Scientist: The target is GMP synthase (glutamine-hydrolyzing) from Pseudomonadota, an enzyme that makes the nucleotide GMP; the chain shown may be just one of its domains.
Target sequence: MLFKDEVRKIGKAIGLPSEIVERHPFPGPGLGIRIIGEVNKDRLDKLREADHIFLSELKKQNLYYSASQAYAFYLPVKSVGVVGDNRIYADVIGLRSVNTTDFMTAKATALPHEFVEHVSTRIVNEIDGISRVVYDITSKPPATIEWE
The starting binder is an antibody Fv, one heavy-chain and one light-chain variable domain.
Starting design: VH: DVQLQESGPSLVKPSQTLSLTCSVTGDSKNNDMSSWIRKFPGNRLEYMGYVNTNGDTHYNPSLKSRISITRDTSKNQYYLDLNSVTTEDTATYYCANGGFEYWGQGTLVTVSA VL: DIVLTQSPATLSVTPGNSVSLSCRASQSIYDDLHWYQQKSHESPRLLIKFADERLSGIPSRFSGSGSGTDFTLSINSVETEDFGMYFCQQDGDPGHTFGGGTKLEIK

In silico complex, binder last:
Amino acid sequence: MLFKDEVRKIGKAIGLPSEIVERHPFPGPGLGIRIIGEVNKDRLDKLREADHIFLSELKKQNLYYSASQAYAFYLPVKSVGVVGDNRIYADVIGLRSVNTTDFMTAKATALPHEFVEHVSTRIVNEIDGISRVVYDITSKPPATIEWE
Amino acid sequence: DVQLQESGPSLVKPSQTLSLTCSVTGDSKNNDMSSWIRKFPGNRLEYMGYVNTNGDTHYNPSLKSRISITRDTSKNQYYLDLNSVTTEDTATYYCANGGFEYWGQGTLVTVSA
Amino acid sequence: DIVLTQSPATLSVTPGNSVSLSCRASQSIYDDLHWYQQKSHESPRLLIKFADERLSGIPSRFSGSGSGTDFTLSINSVETEDFGMYFCQQDGDPGHTFGGGTKLEIK
Repeated sequence: MLFKDEVRKIGKAIGLPSEIVERHPFPGPGLGIRIIGEVNKDRLDKLREADHIFLSELKKQNLYYSASQAYAFYLPVKSVGVVGDNRIYADVIGLRSVNTTDFMTAKATALPHEFVEHVSTRIVNEIDGISRVVYDITSKPPATIEWE
Repeated sequence: DVQLQESGPSLVKPSQTLSLTCSVTGDSKNNDMSSWIRKFPGNRLEYMGYVNTNGDTHYNPSLKSRISITRDTSKNQYYLDLNSVTTEDTATYYCANGGFEYWGQGTLVTVSA
Repeated sequence: DIVLTQSPATLSVTPGNSVSLSCRASQSIYDDLHWYQQKSHESPRLLIKFADERLSGIPSRFSGSGSGTDFTLSINSVETEDFGMYFCQQDGDPGHTFGGGTKLEIK
């Protein structure tokens, strides 16, 4: 697991623009922690866009402010998709929203199915290189709220 | 309809804690981001923070060391505490709800020796 | 922090004419931009949410447009009750910030 300062140092060492490396994370886990694998500018940009789509739609449906944490995360695992008549292999965006009263236990928010479908459609259509969206329904325990 | 009303002192001395209450009446469900915003002399608005129904809080980073927002669901009230005030904290304080759709009337708080 | 820059600071207009008020964000906020009116001795009044969604009860002469970093509030055929302060506000996490405001006044 990389701390925020370590993500910034790695980004500078491999030549990522300072603007990308030093930006403040979205609410919840830091931006670099939410990429499950190698951090680079392309993935950070895609994650930022997916996170904005998710959080914006949550706000429009009055689901955001009652959640304890909500965020998108990035899974650099190639998944098959279809563009026109062709198959493509692209990465995956995960979504997480949790409710808790004490942060020792947490449950995934029971988001309406039509809402999750709408968000998924926007993410896949608007963000090149993303072919699939998943929603993390795992409670704490046994999981953690963050993925890393 | 939702109605919000601020209450508390209109005059506070420097270094003291400013404490305000927001009383909420009417149907306040489904948009209940219980917030405080203030307006300085010169018409500058500043978001201060909110508390949600789980008790989670978010604060403006400029205030994070001095601010506390809490709620009492049984009284349908929420509260602002701002510690160690200075004359620069003189402002009209608003409570707001529903993604800043519903606002109280505002209460002027003057910080003066 | 996301900075919202409103321009002009003051806009003088003769009633019946149309105006546009600008709000520019220091980075993309997609459509998470909201517009408020505040008249003297009143609380702010939400006019437009999510850049272009006019609230119920707001006159149709008010409209919002833009996305990303550049946003506009338009008032067609300004009426005398429209004079006052106008603020934009971004709904980003966690820093909800307001622009400095535009004063709309009679010419």
Where on the target does it sit?

Colleague: Mostly on a helical stretch of the target, R48 to S66, with S68 on a strand beside it and loop residues such as P25, F26 and N99 at the edges. The surface mixes positive lysines, K59 and K60, with the aromatic rings of Y64 and Y65. In the starting model, heavy-chain M33 and Y50 rest against target Y65, while light-chain F50 covers K59 and K60. Every structure and every binding outcome we discuss is computed, not measured. Binder residues are numbered sequentially along each chain.

Scientist: Take heavy-chain D56E + light-chain D93E. How should that variant be ranked against the running best, which is still the start?

Colleague: Below it, by prediction. Heavy-chain D56, in CDR-H2, hydrogen-bonds to target S68, and light-chain D93, in CDR-L3, touches target P27. Both changes keep the negative charge and add length, but the variant's pose is too uncertain to show what replaces those contacts. Neither change can be blamed alone, and the start stays the running best.

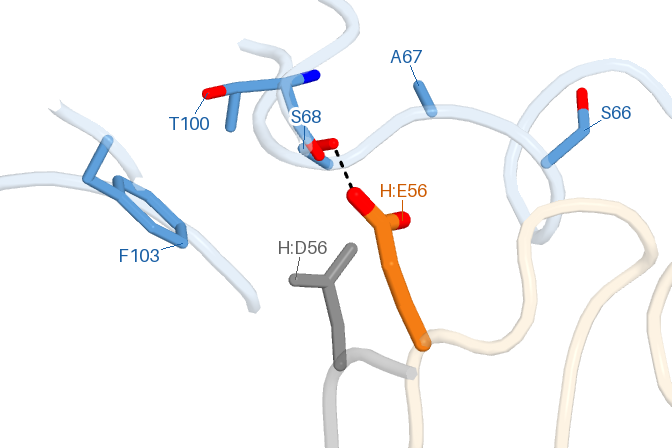
Close-up of heavy-chain D56E near target S66, A67, S68, T100 and F103, with the old side chain in gray, the new one in orange and the target in blue. Here and below, any dashes link polar atoms that lie close in one sampled model; some don't hold up in repeat predictions, and the text doesn't count them.

Scientist: Next, light-chain Y30G + G92M. Should this variant be considered a downgrade from the running best?

Colleague: Yes, a large downgrade is predicted. Y30, in CDR-L1, lays its ring against target H52, and glycine has no side chain to do that. G92, in CDR-L3, has no steady contact to lose, though methionine adds bulk there. Losing the aromatic ring may matter, but the pair was changed together and its new pose can't be trusted. The start is kept.

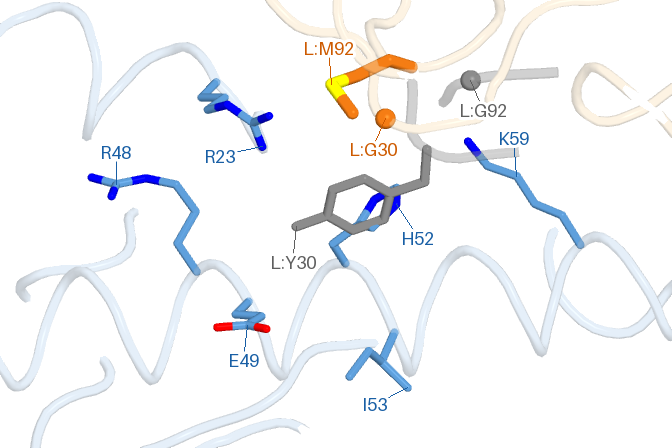
Close-up of light-chain Y30G and G92M near target R23, R48, E49, H52, I53 and K59.

Scientist: Is light-chain D32P + G92L expected to increase the affinity of the binder for the target?

Colleague: No; a large decrease is expected. D32, in CDR-L1, lies at the margin of target S56 and K59. Proline removes an acid close to a lysine, which is a plausible cost, while leucine puts a greasy side chain where glycine had none. The model gives no reliable view of the new contacts, so the blame stays shared. The running best is unchanged.

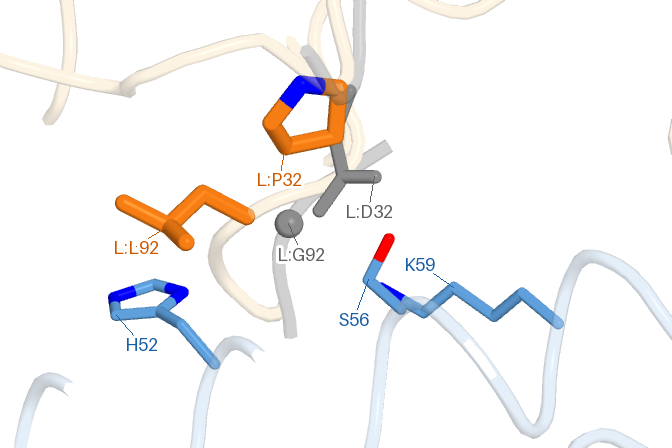
Close-up of light-chain D32P and G92L, the variant laid onto the earlier design's pose, near target H52, S56 and K59.

Scientist: Does light-chain D91S + D93E leave binding intact?

Colleague: No, the prediction is that it badly impairs binding. D91, in CDR-L3, makes a hydrogen bond from its backbone to target K59 and another hydrogen bond to target Y65. Serine is polar but uncharged, so a likely cost is the lost negative charge beside the lysine. D93E came along with it, and the modelled pose is too unsure to separate the two. The start remains in place.

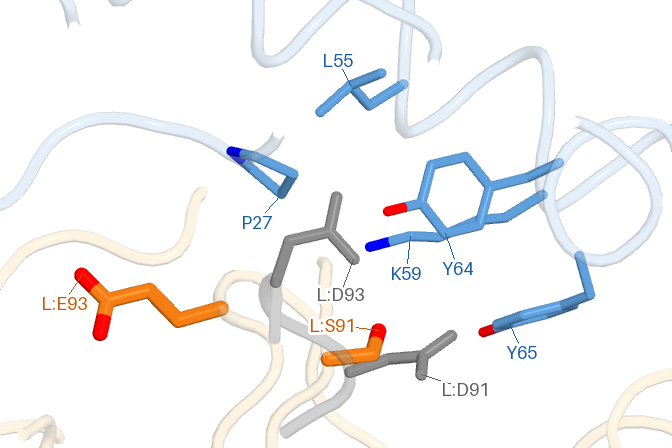
Close-up of light-chain D91S and D93E, the variant laid onto the earlier design's pose, near target P27, L55, K59, Y64 and Y65.

Scientist: Then light-chain D93E by itself: how does it alter the way the binder recognises the target?

Colleague: Recognition is predicted to be essentially unchanged. D93's contact with target P27 gives way to a glutamate with no steady contact, so that touch probably contributes little. This also informs the previous variant: with D93E harmless alone, the loss there points towards D91S. The change isn't carried forward.

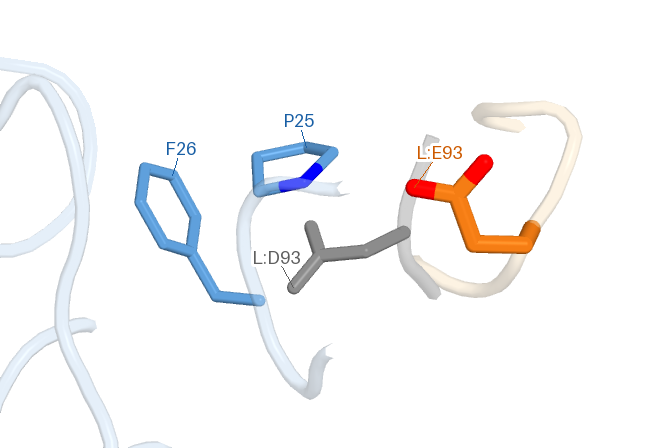
Close-up of light-chain D93E, the old binder laid onto the new pose, near target P25 and F26.

Scientist: How should heavy-chain N31Q + T53S be ranked against the running best?

Colleague: About level, by prediction. N31, in CDR-H1, and T53, in CDR-H2, have no steady contact with the target before or after. Both swaps keep a polar, uncharged side chain, which fits a neutral result. Light-chain D91 now also lies against target K59, without a visible gain in ranking. The start is retained.

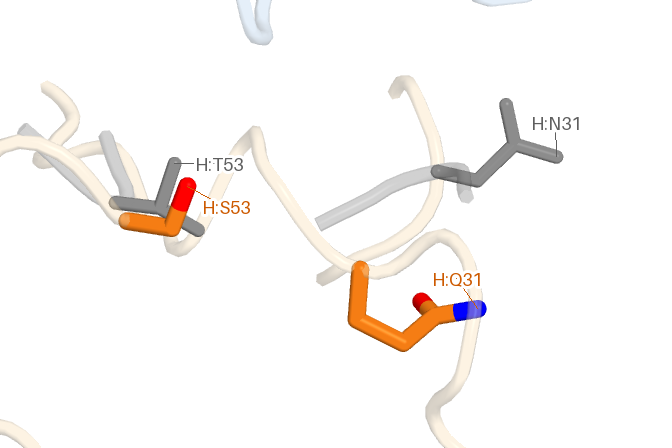
Close-up of heavy-chain N31Q and T53S, the old binder laid onto the new pose, with no target residue close enough to be drawn.

Scientist: Would light-chain F50Q + D93W be a downgrade from the running best?

Colleague: Yes, a large one is predicted. F50, in CDR-L2, spreads its ring over target K59 and K60. Glutamine is polar and not aromatic, so it probably covers those lysines less well. D93W also swaps an acid for a large ring near target P27. With no dependable pose for the variant, their shares can't be divided, and neither is kept.

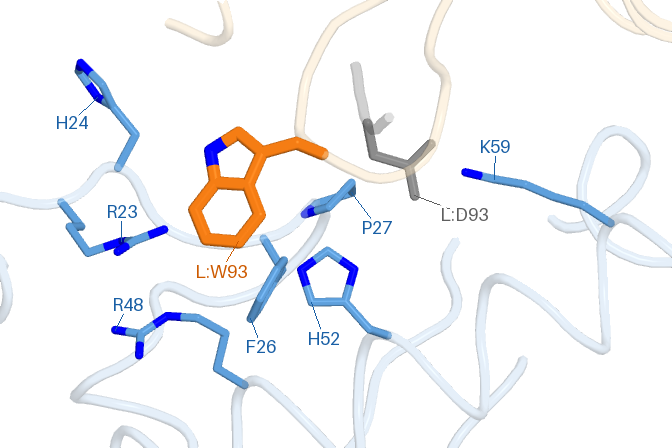
Close-up of light-chain D93W, the variant laid onto the earlier design's pose, near target R23, H24, F26, P27, R48, H52 and K59.

Scientist: Is heavy-chain N30T expected to increase affinity?

Colleague: No; no real change is expected. N30, in CDR-H1, makes only marginal contact with target N62, and threonine makes no steady contact at all. With so little at stake, one small polar residue can apparently stand in for another. The running best is still the start.

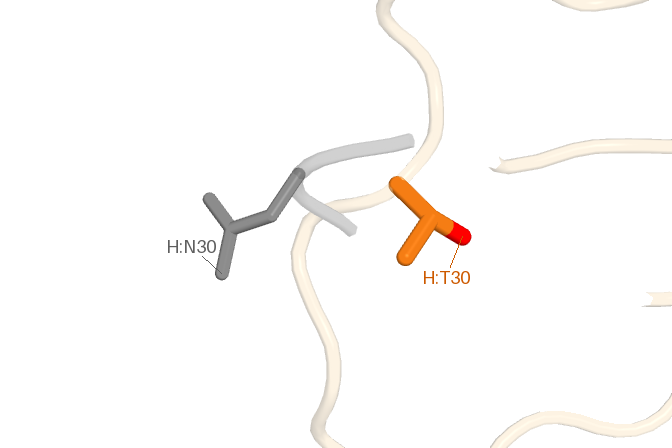
Close-up of heavy-chain N30T, with no target residue close enough to be drawn.

Scientist: Does heavy-chain Y50F + light-chain D91F leave binding intact?

Colleague: No, binding is predicted to be strongly impaired. Heavy-chain Y50, in CDR-H2, rests on target Y65; phenylalanine keeps the ring but drops the hydroxyl. Light-chain D91F removes the acid next to target K59, as D91S did, and that shared loss of charge is the likelier problem. It remains an inference, because the changes came together and the pose is unclear. The start stands.

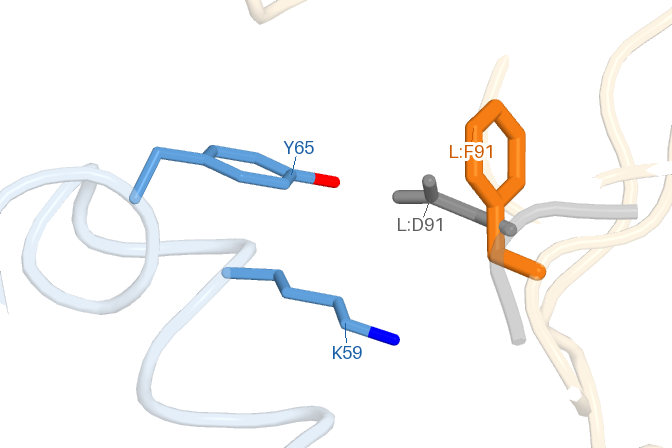
Close-up of light-chain D91F, the variant laid onto the earlier design's pose, near target K59 and Y65.

Scientist: Now heavy-chain M33V + G99Y. How does this variant alter recognition of the target?

Colleague: Recognition is predicted to improve, so V33 and Y99 both go into the running best. V33, in CDR-H1, still touches target Y65, as methionine did. G99, in CDR-H3, had no steady contact; Y99 lies against target K59, N62 and Y65 and hydrogen-bonds to the backbone of L63. The new contacts suggest the added aromatic side chain helps, though the pair isn't separated.

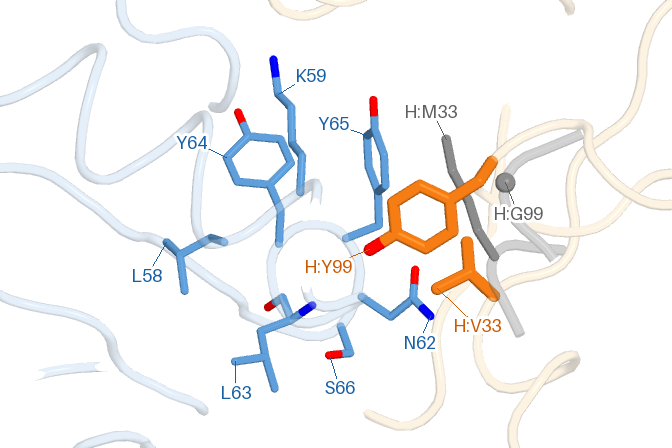
Close-up of heavy-chain M33V and G99Y near target L58, K59, N62, L63, Y64, Y65 and S66.

Scientist: On that background, how should heavy-chain D56E + light-chain D32E be ranked?

Colleague: Below the running best, by prediction. Heavy-chain E56 keeps the hydrogen bond to target S68 and also touches P25, F26 and F103. Light-chain E32 keeps D32's salt bridge with target K59 and adds a hydrogen bond to H52. Heavy-chain N54 loses its hydrogen bond to the backbone of target S66, but contacts are mostly gained, so they don't explain the lower ranking. Neither change is kept.

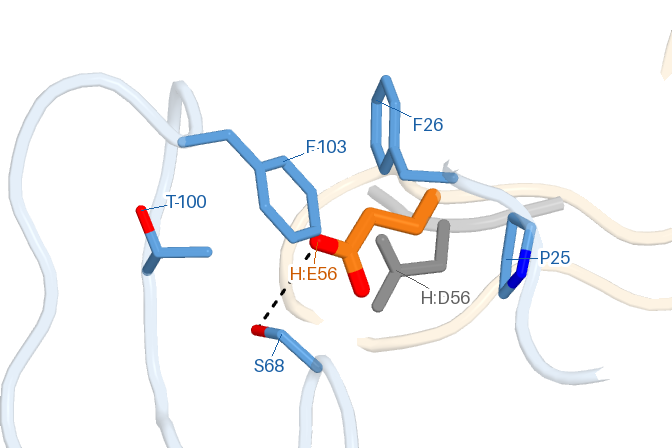
Close-up of heavy-chain D56E, the old binder laid onto the new pose, near target P25, F26, S68, T100 and F103.

Scientist: Would light-chain P94E be a downgrade?

Colleague: No, essentially a lateral move is predicted. P94, in CDR-L3, just grazes target H24, whereas glutamate forms a salt bridge with target R23, a natural pairing of opposite charges. Meanwhile heavy-chain Y99 loses its hydrogen bond to the backbone of target L63. Gain and loss may offset each other. The running best keeps P94.

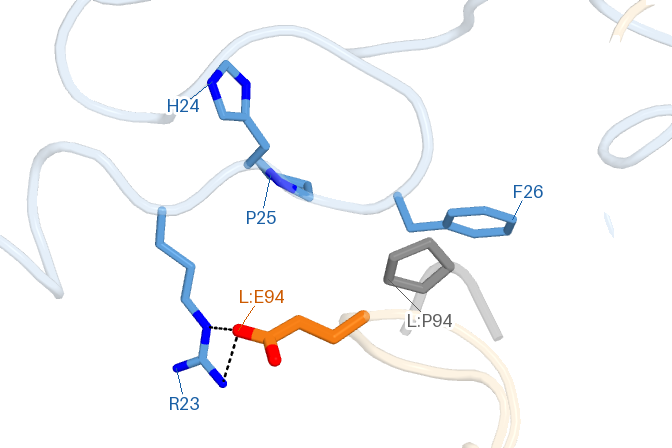
Close-up of light-chain P94E near target R23, H24, P25 and F26.

Scientist: Is heavy-chain H58Y + light-chain D32E expected to increase affinity?

Colleague: Yes, an increase is expected, and both changes are carried forward. Heavy-chain H58, in CDR-H2, had no steady contact; Y58 lies against target F26, ring near ring. Light-chain E32 keeps the salt bridge with target K59 and reaches H52 and S56 as well. Some contacts go, including light-chain D91's hydrogen bond to target Y65. The longer acid and the new ring may both help, but their shares are unknown.

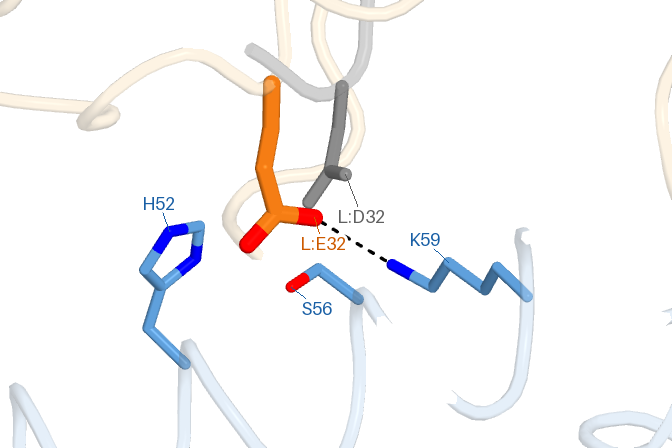
Close-up of light-chain D32E near target H52, S56 and K59.

Scientist: Does heavy-chain V33A leave binding intact?

Colleague: Yes, and it is predicted to improve it. A33 still touches target Y65. Around it, heavy-chain N31 now meets target S66, N52 lies against Y65, and Y99 regains its hydrogen bond to the backbone of L63. The smaller side chain may let its neighbours settle closer. This change was made alone, so the predicted gain is its own, and A33 joins the running best.

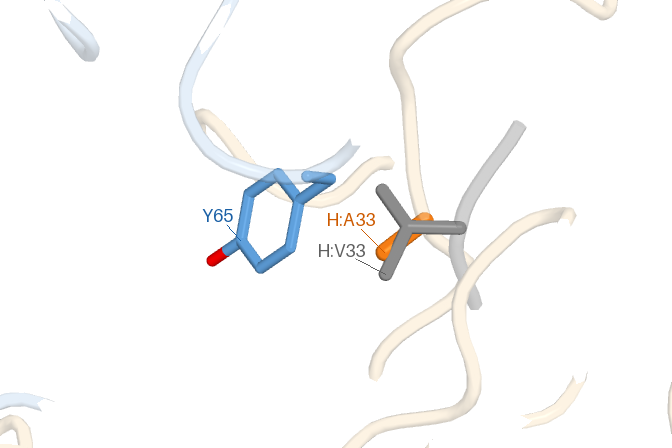
Close-up of heavy-chain V33A near target Y65.

Scientist: And heavy-chain D56E alone, on this background: how does it alter recognition?

Colleague: Recognition is predicted to stay about the same. Glutamate keeps both the hydrogen bond and the close contact with target S68, consistent with its matching charge. Heavy-chain N54 and Y99 each lose a hydrogen bond to the target's backbone, at S66 and L63, with no clear effect on the ranking. D56 stays.

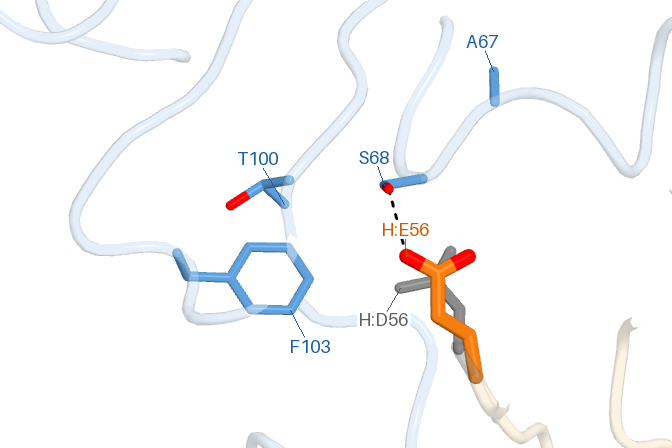
Close-up of heavy-chain D56E near target A67, S68, T100 and F103.

Scientist: So which design is the overall best?

Colleague: The one carrying heavy-chain M33A + H58Y + G99Y and light-chain D32E. It is predicted to bind far better than the start, with moderate confidence in its modelled interface.
Final design: VH: DVQLQESGPSLVKPSQTLSLTCSVTGDSKNNDASSWIRKFPGNRLEYMGYVNTNGDTYYNPSLKSRISITRDTSKNQYYLDLNSVTTEDTATYYCANGYFEYWGQGTLVTVSA VL: DIVLTQSPATLSVTPGNSVSLSCRASQSIYDELHWYQQKSHESPRLLIKFADERLSGIPSRFSGSGSGTDFTLSINSVETEDFGMYFCQQDGDPGHTFGGGTKLEIK

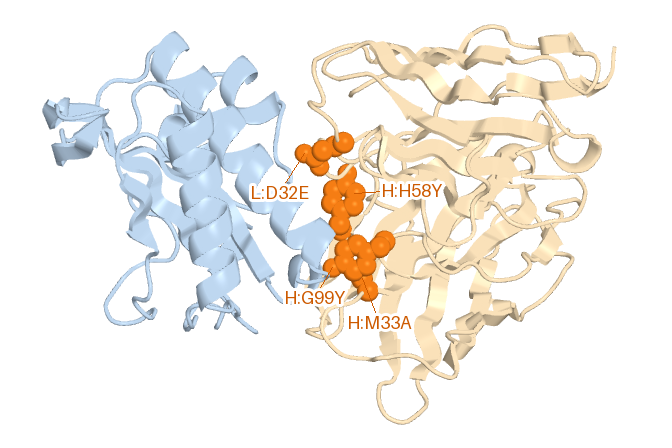
The whole final complex, with the target in pale blue, the binder in pale orange and the side chains that differ from the start as orange spheres.

Scientist: What does this target want from a binder?

Colleague: The predictions favor acids facing the target's lysines. Light-chain D91 and E32 both pair with K59, and light-chain D31 and E53, never varied, pair with K60. Position 91 looks least forgiving: serine and phenylalanine both came with large losses. At 32, an acid is favored and proline is best avoided, though each was tried only in pairs.

They also favor aromatic side chains: heavy-chain Y99 across K59, N62, Y64 and Y65, heavy-chain Y50 on Y65, light-chain F50 over the lysines, and light-chain Y30 by H52. Heavy-chain Y58 is less certain, since its contact with F26 is absent from the final interface.

Beneath Y65, heavy-chain position 33 favors a small residue, alanine over valine. Heavy-chain N52 and N54, never varied, hydrogen-bond to the target's backbone at Y65 and S66. At heavy-chain 56, glutamate offers no advantage over aspartate beside S68.

Avoid replacing light-chain G92 with a bulky greasy residue, with the caution that both attempts had a partner change. Heavy-chain 30, 31 and 53 and light-chain 93 and 94 tolerated mild swaps, so they are expected to offer less leverage.